Interviewer: The target is the inner membrane lipoprotein YiaD from Capnocytophaga ochracea.

Target sequence: MDRTYFKTGSDELTEGSEQQLKNIVAILKAYPKAAIRLGGYTDNTGSVEGNKKLSERRANSVLNKLVALGANKAQLSAQGYGAEHPLCPANDTPECKAKNRRIDIRLTAK

Starting nanobody binder, numbered sequentially along the chain: DVQLVESGGGLVQPGGSLRLSCAASESISRFSEMAWYRQGPGEQRELVAVIIRGYPPYYADSVKGRFTISRDNAKNMVYLLMSNLRPEDTAVYYCNRFNRGPWGQGTQVTVSS

Predicted starting complex, target first:
């Protein structure tokens, strides 16, 4: 488990992902000048515009969960990228598509 | 797509010490953060320590005062010095960038009397 992933067909997070979110909050509290950018991604199913909207909704869902867990919203940003930058470019098997349906979490520190 | 190889684990008595090492396949000097995680049997992987360039290290409450994270950019290594080990520290230990995959095989630490 290395990135935040969604259960198939929903915006509900896996159990392991909740602990990862708590760890992120602890880091942001410990490093007030750090920021985290959340990037949402889909597989190649659906339209370009629909995927961008879905991915942005998923990224914002994670952002809102981090704020609910105590993170400072000023340290967070979210953006949807749709089907761009697939981790599994073939987009062919259910397993490959599942790798592409993710939230990337990037930490920057000043 | 950096490859990370953990080592230095083993069997140790309570109160003992170990130094874990993490060898990277490419230069880590460009990474602002490196971290250690651990996963006990049937448990979720949990954060142990983070080192961020220009900041004091962060430690989980369960290991504060006992563990020290460090990095040596010239040797392309990250370390975790563990002292005063307890049975609850038994786990597979992994190094990685913060919240990133893929994960290596890890290194087993077993604290047993």
């Amino acid at each position: 488990m290395d990135r935040t992933y969604f259960k198939t067909g929903s915006d509900e997070l896996t159990e392991g992902s909740e602990q990862q979110l708590k760890n992120i909050v602890a880091i942001l509290k410990a490093y007030p000048k750090a920021a985290i950018r959340l990037g949402g991604y889909t597989d190649n199913t659906g339209s370009v515009e629909g995927n961008k909207k879905l991915s942005e909704r998923r990224a914002n869902s994670v952002l809102n969960k981090l704020v609910a867990l105590g993170a400072n919203k000023a340290q967070l940003s979210a953006q949807g990228y749709g089907a761009e930058h697939p981790l599994c470019p073939a987009n062919d098997t259910p397993e490959c598509k599942a790798k592409n349906r993710r939230i990337d979490i990037r930490l920057t520190a000043k | 797509d950096v490859q990370l190889v953990e080592s230095g684990g083993g069997l140790v008595q309570p109160g003992g010490s170990l130094r874990l090492s993490c060898a990277a396949s490419e230069s880590i000097s460009r990474f602002s953060e490196m971290a250690w995680y651990r996963q006990g049997p049937g448990e979720q992987r949990e954060l142990v320590a983070v080192i961020i360039r220009g900041y004091p290290p962060y430690y989980a409450d369960s290991v504060k005062g006992r563990f020290t994270i460090s990095r040596d950019n010239a040797k392309n290594m990250v370390y975790l010095l563990m002292s005063n080990l307890r049975p609850e520290d038994t786990a597979v230990y992994y190094c990685n960038r913060f919240n990133r995959g893929p994960w290596g095989q890890g290194t087993q630490v077993t604290v047993s009397s």

Designer: Every structure and binding outcome here is a prediction from a modelled interface, not a measurement.

Interviewer: Would p.Tyr55Gln be a step backward for this binder?

Designer: No, the prediction is more like standing still, so the parent, our best design so far, stays. In CDR2, Tyr55 lies against the target's Tyr31, Ala109 and Lys110. Glutamine keeps the Tyr31 contact and a hydrogen bond to the Lys110 backbone, suggesting the ring is dispensable.

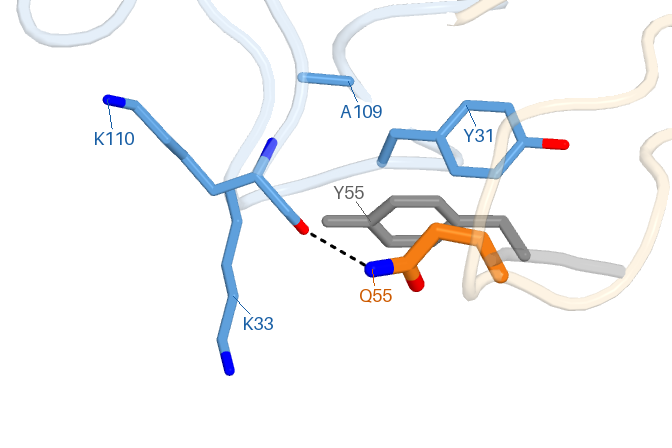
The p.Tyr55Gln edit near target Tyr31, Ala109 and Lys110, with the old side chain gray, the new one orange and target residues blue. Here and below, any dashes link polar atoms that lie close in one sampled model; the discussion ignores those that don't recur across predictions.

Interviewer: Do p.Pro56Met and p.Asn99Lys together strengthen binding?

Designer: No, predicted binding gets weaker. In the parent, CDR2's Pro56 hydrogen-bonds through its backbone to target Tyr31, while CDR3's Asn99 only grazes target Asp2, Gln20, Ile24 and Ile105. The variant has no reliable placement, so I cannot separate the loss of proline's rigidity from the added charge.

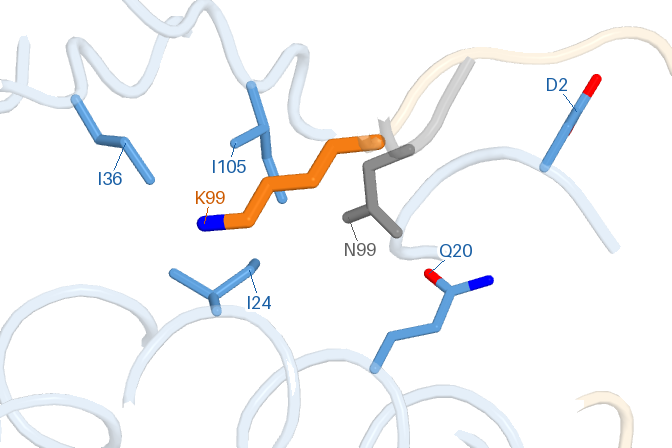
The p.Asn99Lys edit, overlaid on the parent's pose near target Gln20, Ile24 and Ile105.

Interviewer: True or false: p.Phe98Tyr with p.Pro102Leu strengthens binding.

Designer: False; modelled binding weakens. Phe98 in CDR3 rests on the target's hydrophobic Ile24, Ile27 and Leu107, whereas Pro102 makes no lasting contact. Burying a hydroxyl there could be costly, or leucine could loosen the loop, but the variant's pose is too uncertain to tell.

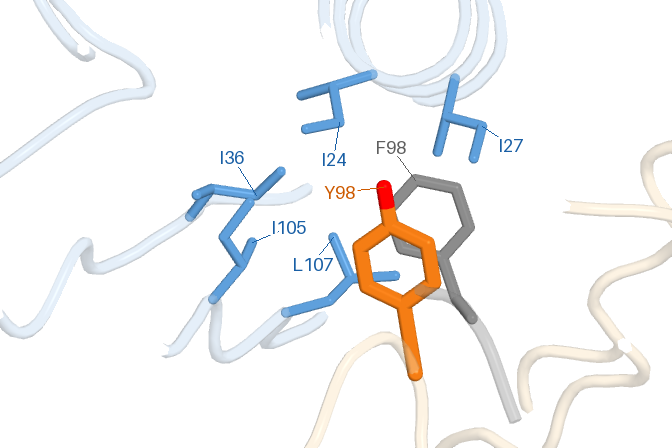
The p.Phe98Tyr edit among target Ile24, Ile27, Ile36, Ile105 and Leu107.

Interviewer: Should the variant with p.Ile52Glu, p.Arg53Lys and p.Arg100Tyr be considered a downgrade?

Designer: Yes, a predicted downgrade, with no dependable pose. In CDR2, Ile52 leans on target Tyr31 and Arg53 has no steady partner. CDR3's Arg100 sits near the target's like-charged Arg3 and Arg106. Any relief from that repulsion may be outweighed by putting a carboxylate at a hydrophobic contact.

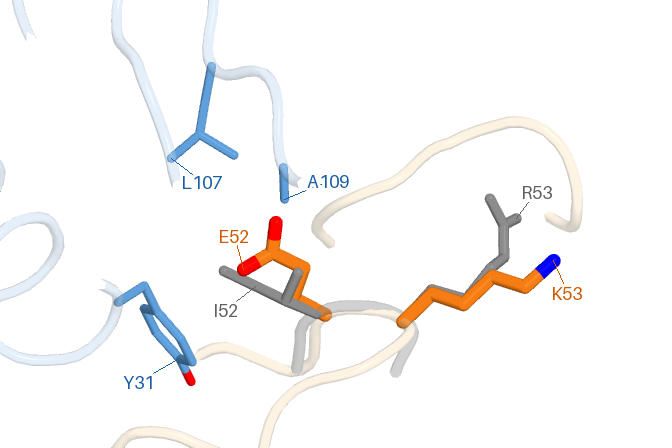
The p.Ile52Glu and p.Arg53Lys edits, overlaid on the parent's pose near target Tyr31, Leu107 and Ala109.

Interviewer: True or false: the variant with p.Ser32His and p.Phe98Pro would outperform the parent.

Designer: True, it is predicted to, and becomes the parent. In CDR1, histidine reaches target Ala109 where serine had no stable contact. Pro98 keeps target Leu107 but gives up Ile24 and Ile27. The binder shifts, bringing its framework Tyr37 onto target Asn23 and its Gln44 into a hydrogen bond with the target's Gln19 backbone. That repositioning may explain the gain, though neither edit is tested alone.

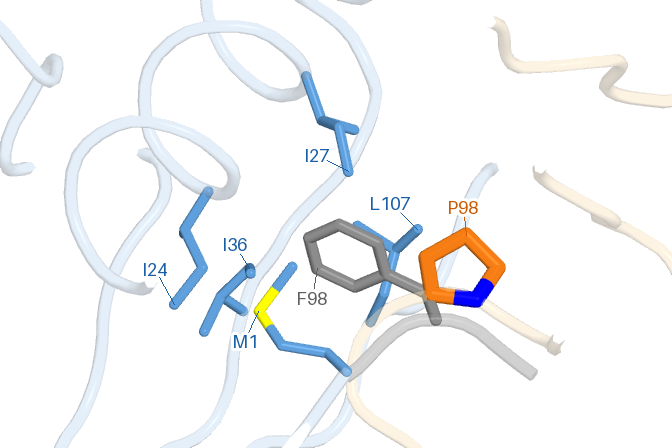
The p.Phe98Pro edit near target Ile24, Ile27 and Leu107.

Interviewer: Tell me whether the p.Pro56Thr variant gains or loses affinity.

Designer: It loses predicted affinity. Threonine preserves the backbone hydrogen bond to target Tyr31, yet the bond between binder Gln44 and target Gln19 disappears. Local contacts explain little; proline may help by holding CDR2 in shape.

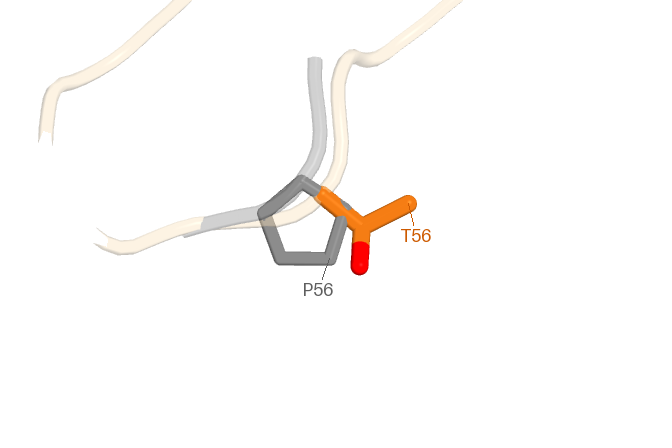
The p.Pro56Thr edit, with no target residue close enough to draw.

Interviewer: Would p.Arg97His with p.Asn99Pro be a step backward?

Designer: Yes, predicted binding worsens sharply, and no convincing pose emerges. In the parent's CDR3, Arg97 has no regular target partner and Asn99 touches target Ile105. A second proline directly after Pro98 might restrict the loop too much, though the histidine could also be responsible.

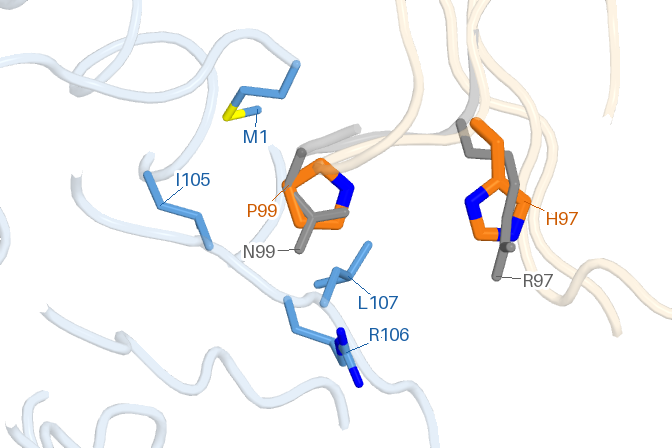
The p.Asn99Pro and p.Arg97His edits, overlaid on the parent's pose near target Met1, Ile105 and Leu107.

Interviewer: Do p.Pro98Trp, p.Asn99Glu and p.Gly101Glu strengthen binding?

Designer: Yes, they strengthen modelled binding, and all three carry forward. As the pose shifts, position 98 trades target Leu107 for Ile27, Ile36 and Ile105, a hydrophobic patch between helix and strands that suits a broad indole ring. Position 99 moves from target Ile105 to the helix at Gln20, Asn23 and Ile24, hydrogen-bonding to Asn23. Glu101 meets target Arg3, replacing glycine's backbone bond to Met1, and binder Arg100 gains a salt bridge with target Asp104. The credit belongs to the set.

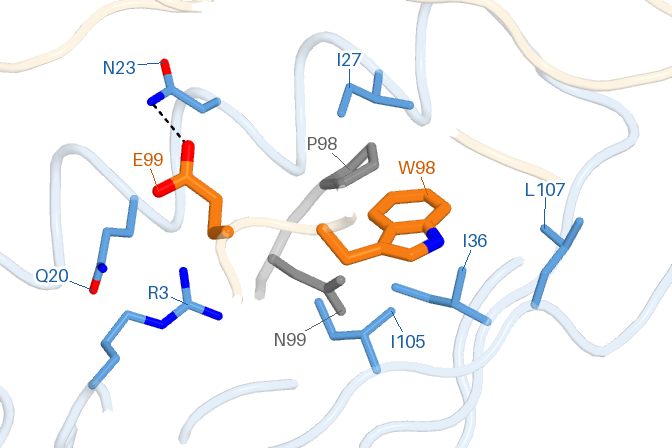
The p.Asn99Glu and p.Pro98Trp edits near target Gln20, Asn23, Ile27, Ile36 and Ile105, with the old binder overlaid on the new pose.

Interviewer: True or false: p.Pro57Glu with p.Tyr58Ile strengthens binding.

Designer: False; predicted binding is much weaker. In CDR2, Pro57 only brushes target Tyr31, while Tyr58 covers target Ala30 and Tyr31 and makes a backbone hydrogen bond to the latter. Losing proline or adding a branched side chain could distort this stretch, but there is no trustworthy pose to check.

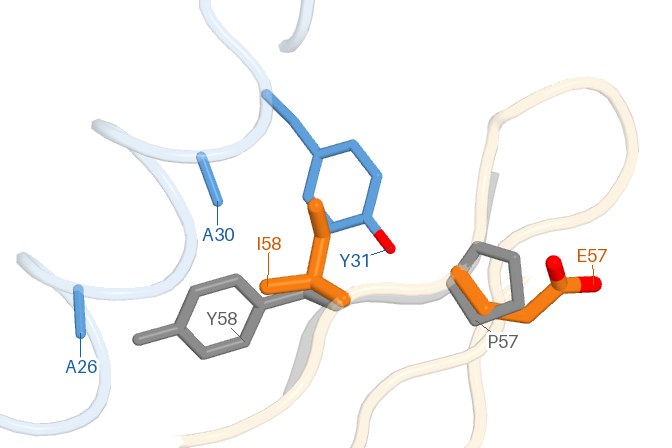
The p.Tyr58Ile and p.Pro57Glu edits near target Ala26, Ala30 and Tyr31.

Interviewer: Should the p.Glu101His variant be considered a downgrade?

Designer: No, a predicted upgrade, and our new parent. Glutamate touches only target Arg3. Histidine reaches target Asp2, Tyr5, Leu87, Arg102 and Asp104, hydrogen-bonding to Asp104, although binder Arg100 loses its salt bridge there. Near two aspartates, a ring that can donate hydrogen bonds plausibly fits better than another negative charge.

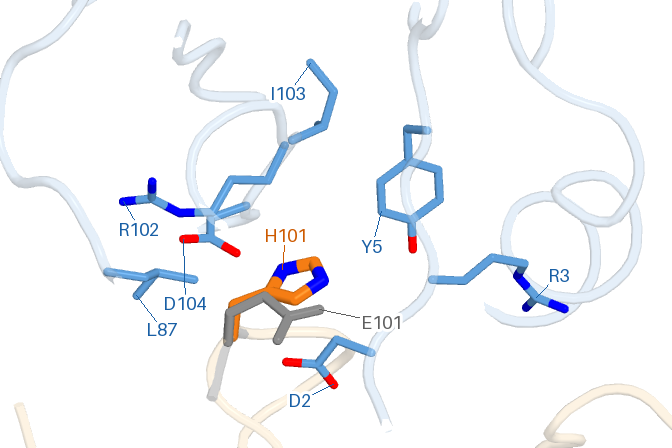
The p.Glu101His edit near target Asp2, Arg3, Tyr5 and Asp104, with the old binder overlaid on the new pose.

Interviewer: True or false: the variant with p.His32Gly, p.Pro57Phe and p.His101Tyr would outperform the parent.

Designer: False, it is expected to underperform badly and has no well-defined pose. Glycine removes the side chain touching target Lys110, phenylalanine replaces a proline skimming target Tyr31, and tyrosine replaces the histidine bonded to target Asp104. With all three loops altered, I cannot single out a cause.

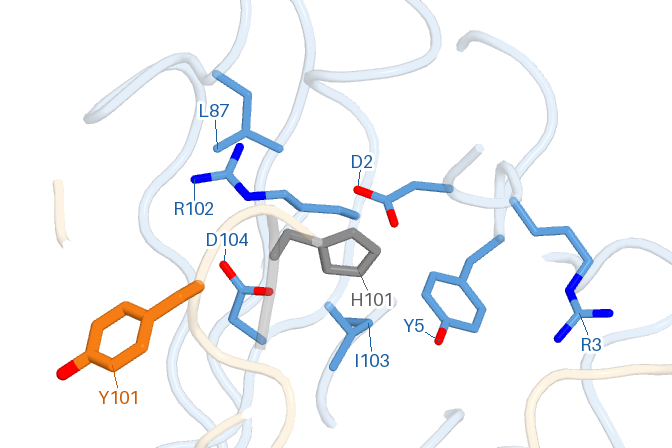
The p.His101Tyr edit, overlaid on the parent's pose near target Asp2, Tyr5 and Asp104.

Interviewer: Tell me whether the variant with p.Tyr55Leu and p.Tyr58Lys gains or loses affinity.

Designer: It gains predicted affinity and takes over as parent. Leu55 stays on target Tyr31 but drops the hydrogen bond to Lys110. Lys58 keeps target Ala30 and Tyr31, presumably through its long aliphatic stem, while losing Ala26 and the backbone bond to Tyr31. In the shifted pose, binder Leu47 picks up that Ala26 contact and binder Ile52 bonds to Tyr31 through its backbone. Slimmer side chains may let CDR2 settle better, though the contacts show mostly an exchange.

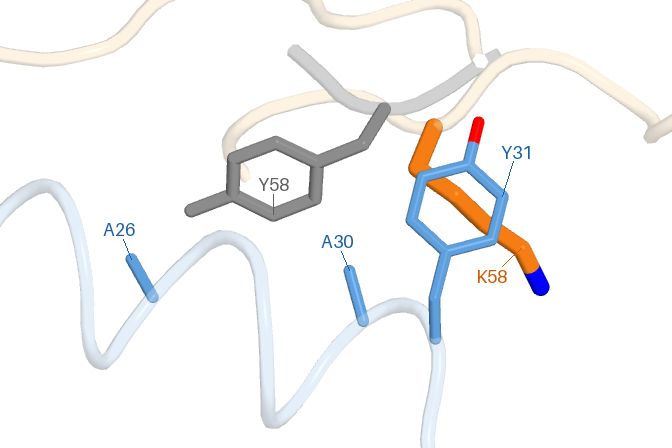
The p.Tyr58Lys edit beside target Ala26, Ala30 and Tyr31.

Interviewer: Would p.Glu99Asn with p.His101Gly be a step backward?

Designer: Yes, modelled binding worsens. The shorter Asn99 still hydrogen-bonds to target Asn23 but loses Ile24 and the backbone bond to Gln20. His101 touches only target Arg3 in the current parent, and glycine gives up even that. Either loss could matter.

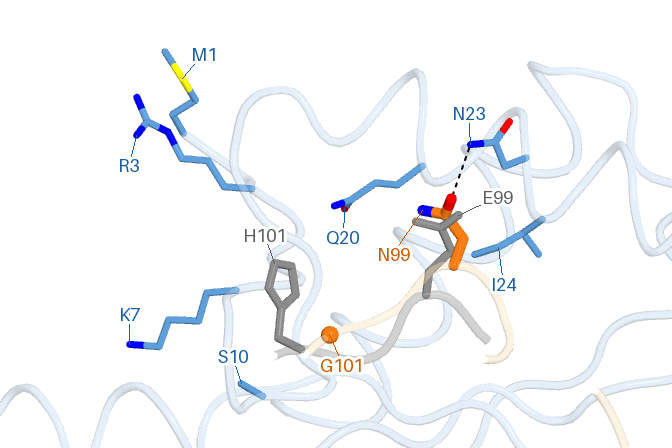
The p.Glu99Asn and p.His101Gly edits near target Arg3, Gln20, Asn23 and Ile24.

Interviewer: Do p.Trp98Phe, p.Arg100Gly and p.His101Gly strengthen binding?

Designer: No, predicted binding gets far weaker. Phe98 still touches target Ile24, Ile27, Ile36 and Ile105 but lacks tryptophan's backbone-to-backbone bond with Met1. Gly100 forfeits the parent's salt bridge to target Asp2, and Gly101 hardly reaches Arg3. Adjacent glycines may also slacken CDR3.

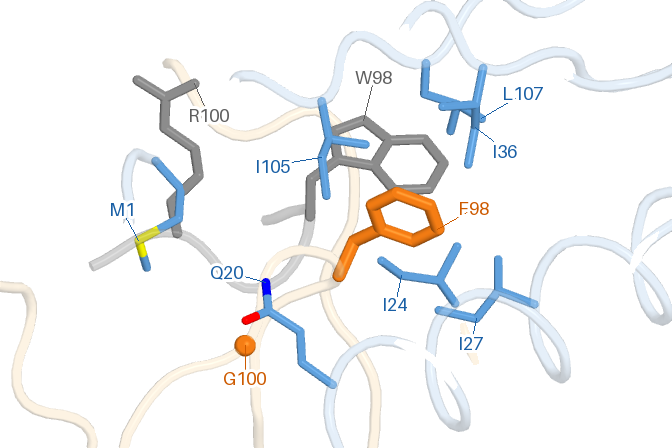
The p.Trp98Phe and p.Arg100Gly edits near target Met1, Ile24, Ile27 and Ile105.

Interviewer: True or false: p.Trp98Phe alone strengthens binding.

Designer: False; predicted binding is far weaker even without the glycines. Phenylalanine keeps the target's isoleucines and adds Leu107, but the Met1 bond goes, as do the backbone bonds from binder Ile52 and Arg53 to target Tyr31 and Lys110. I infer that, in this pose, the larger ring seats the binder so those bonds can form.

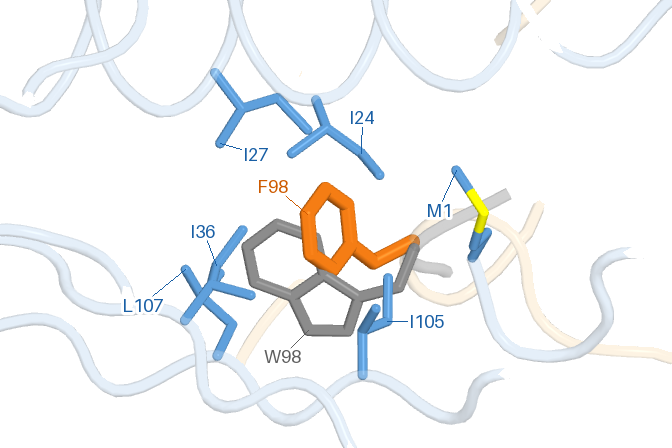
The p.Trp98Phe edit among target Met1, Ile24, Ile27, Ile36, Ile105 and Leu107.

Interviewer: Should the variant with p.Arg97Asn and p.His101Tyr be considered a downgrade?

Designer: Yes, a predicted downgrade. Asn97 gains a backbone bond to target Gln20 where arginine had no steady contact, but Tyr101 only skims target Met1 and Arg3. The pose moves, placing binder Glu99 near the target's like-charged Asp104 and breaking the backbone bonds from framework Arg45 and Leu47 to target Asn23. Those costs probably outweigh the new bond.

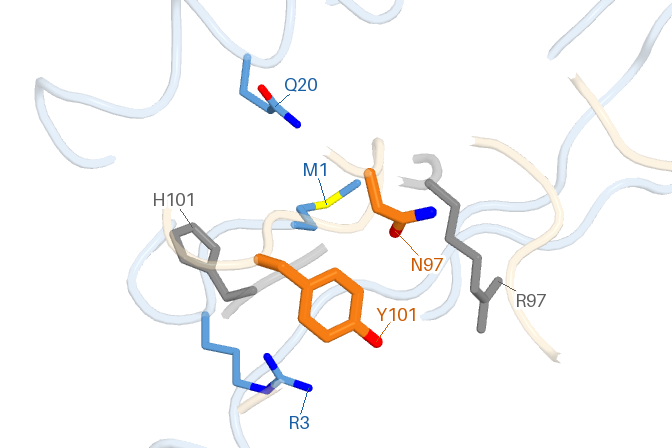
The p.His101Tyr and p.Arg97Asn edits near target Met1, Arg3 and Gln20.

Interviewer: Which candidate is best overall?

Designer: The one carrying p.Ser32His, p.Tyr55Leu, p.Tyr58Lys, p.Phe98Trp, p.Asn99Glu and p.Gly101His relative to the start. It is predicted to bind far better than the starting nanobody, with a confidently modelled interface.

Its sequence is: DVQLVESGGGLVQPGGSLRLSCAASESISRFHEMAWYRQGPGEQRELVAVIIRGLPPKYADSVKGRFTISRDNAKNMVYLLMSNLRPEDTAVYYCNRWERHPWGQGTQVTVSS

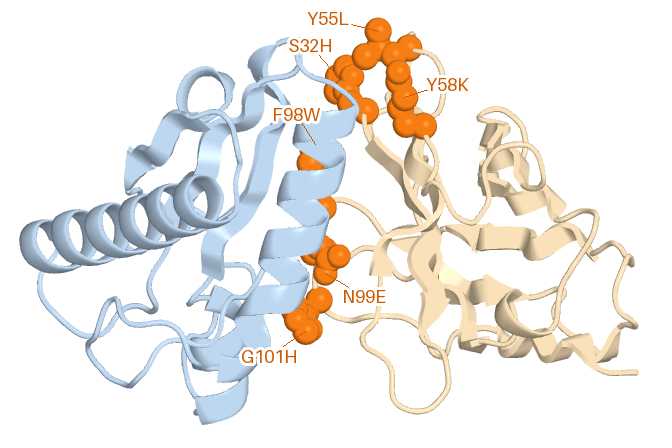
The whole final complex, with the target pale blue, the binder pale orange and side chains that differ from the start as orange spheres.

Interviewer: What does this target want from a binder?

Designer: The predictions favor tryptophan at binder position 98, covering target Ile24, Ile27, Ile36 and Ile105. Beside it, they favor a long polar residue at 99, here glutamate, for target Gln20 and Asn23, and histidine over glutamate at 101. Arg100 supplies a salt bridge to target Asp2.

Target Tyr31 is the other anchor, met by binder Val50, Ile52, Leu55, Pro56 and Lys58 through aliphatic contacts and backbone hydrogen bonds, with no need for tyrosine at 55 or 58. Binder His32 rests on target Leu107, while framework Tyr37, Gln44, Arg45 and Leu47 line the target's helix.

The predictions argue most directly against shrinking Trp98 to phenylalanine or swapping Pro56 for threonine. Replacing Pro57 or Arg97, or putting glycine or tyrosine at 101, also fares poorly, though only alongside other edits, so those cautions are less certain.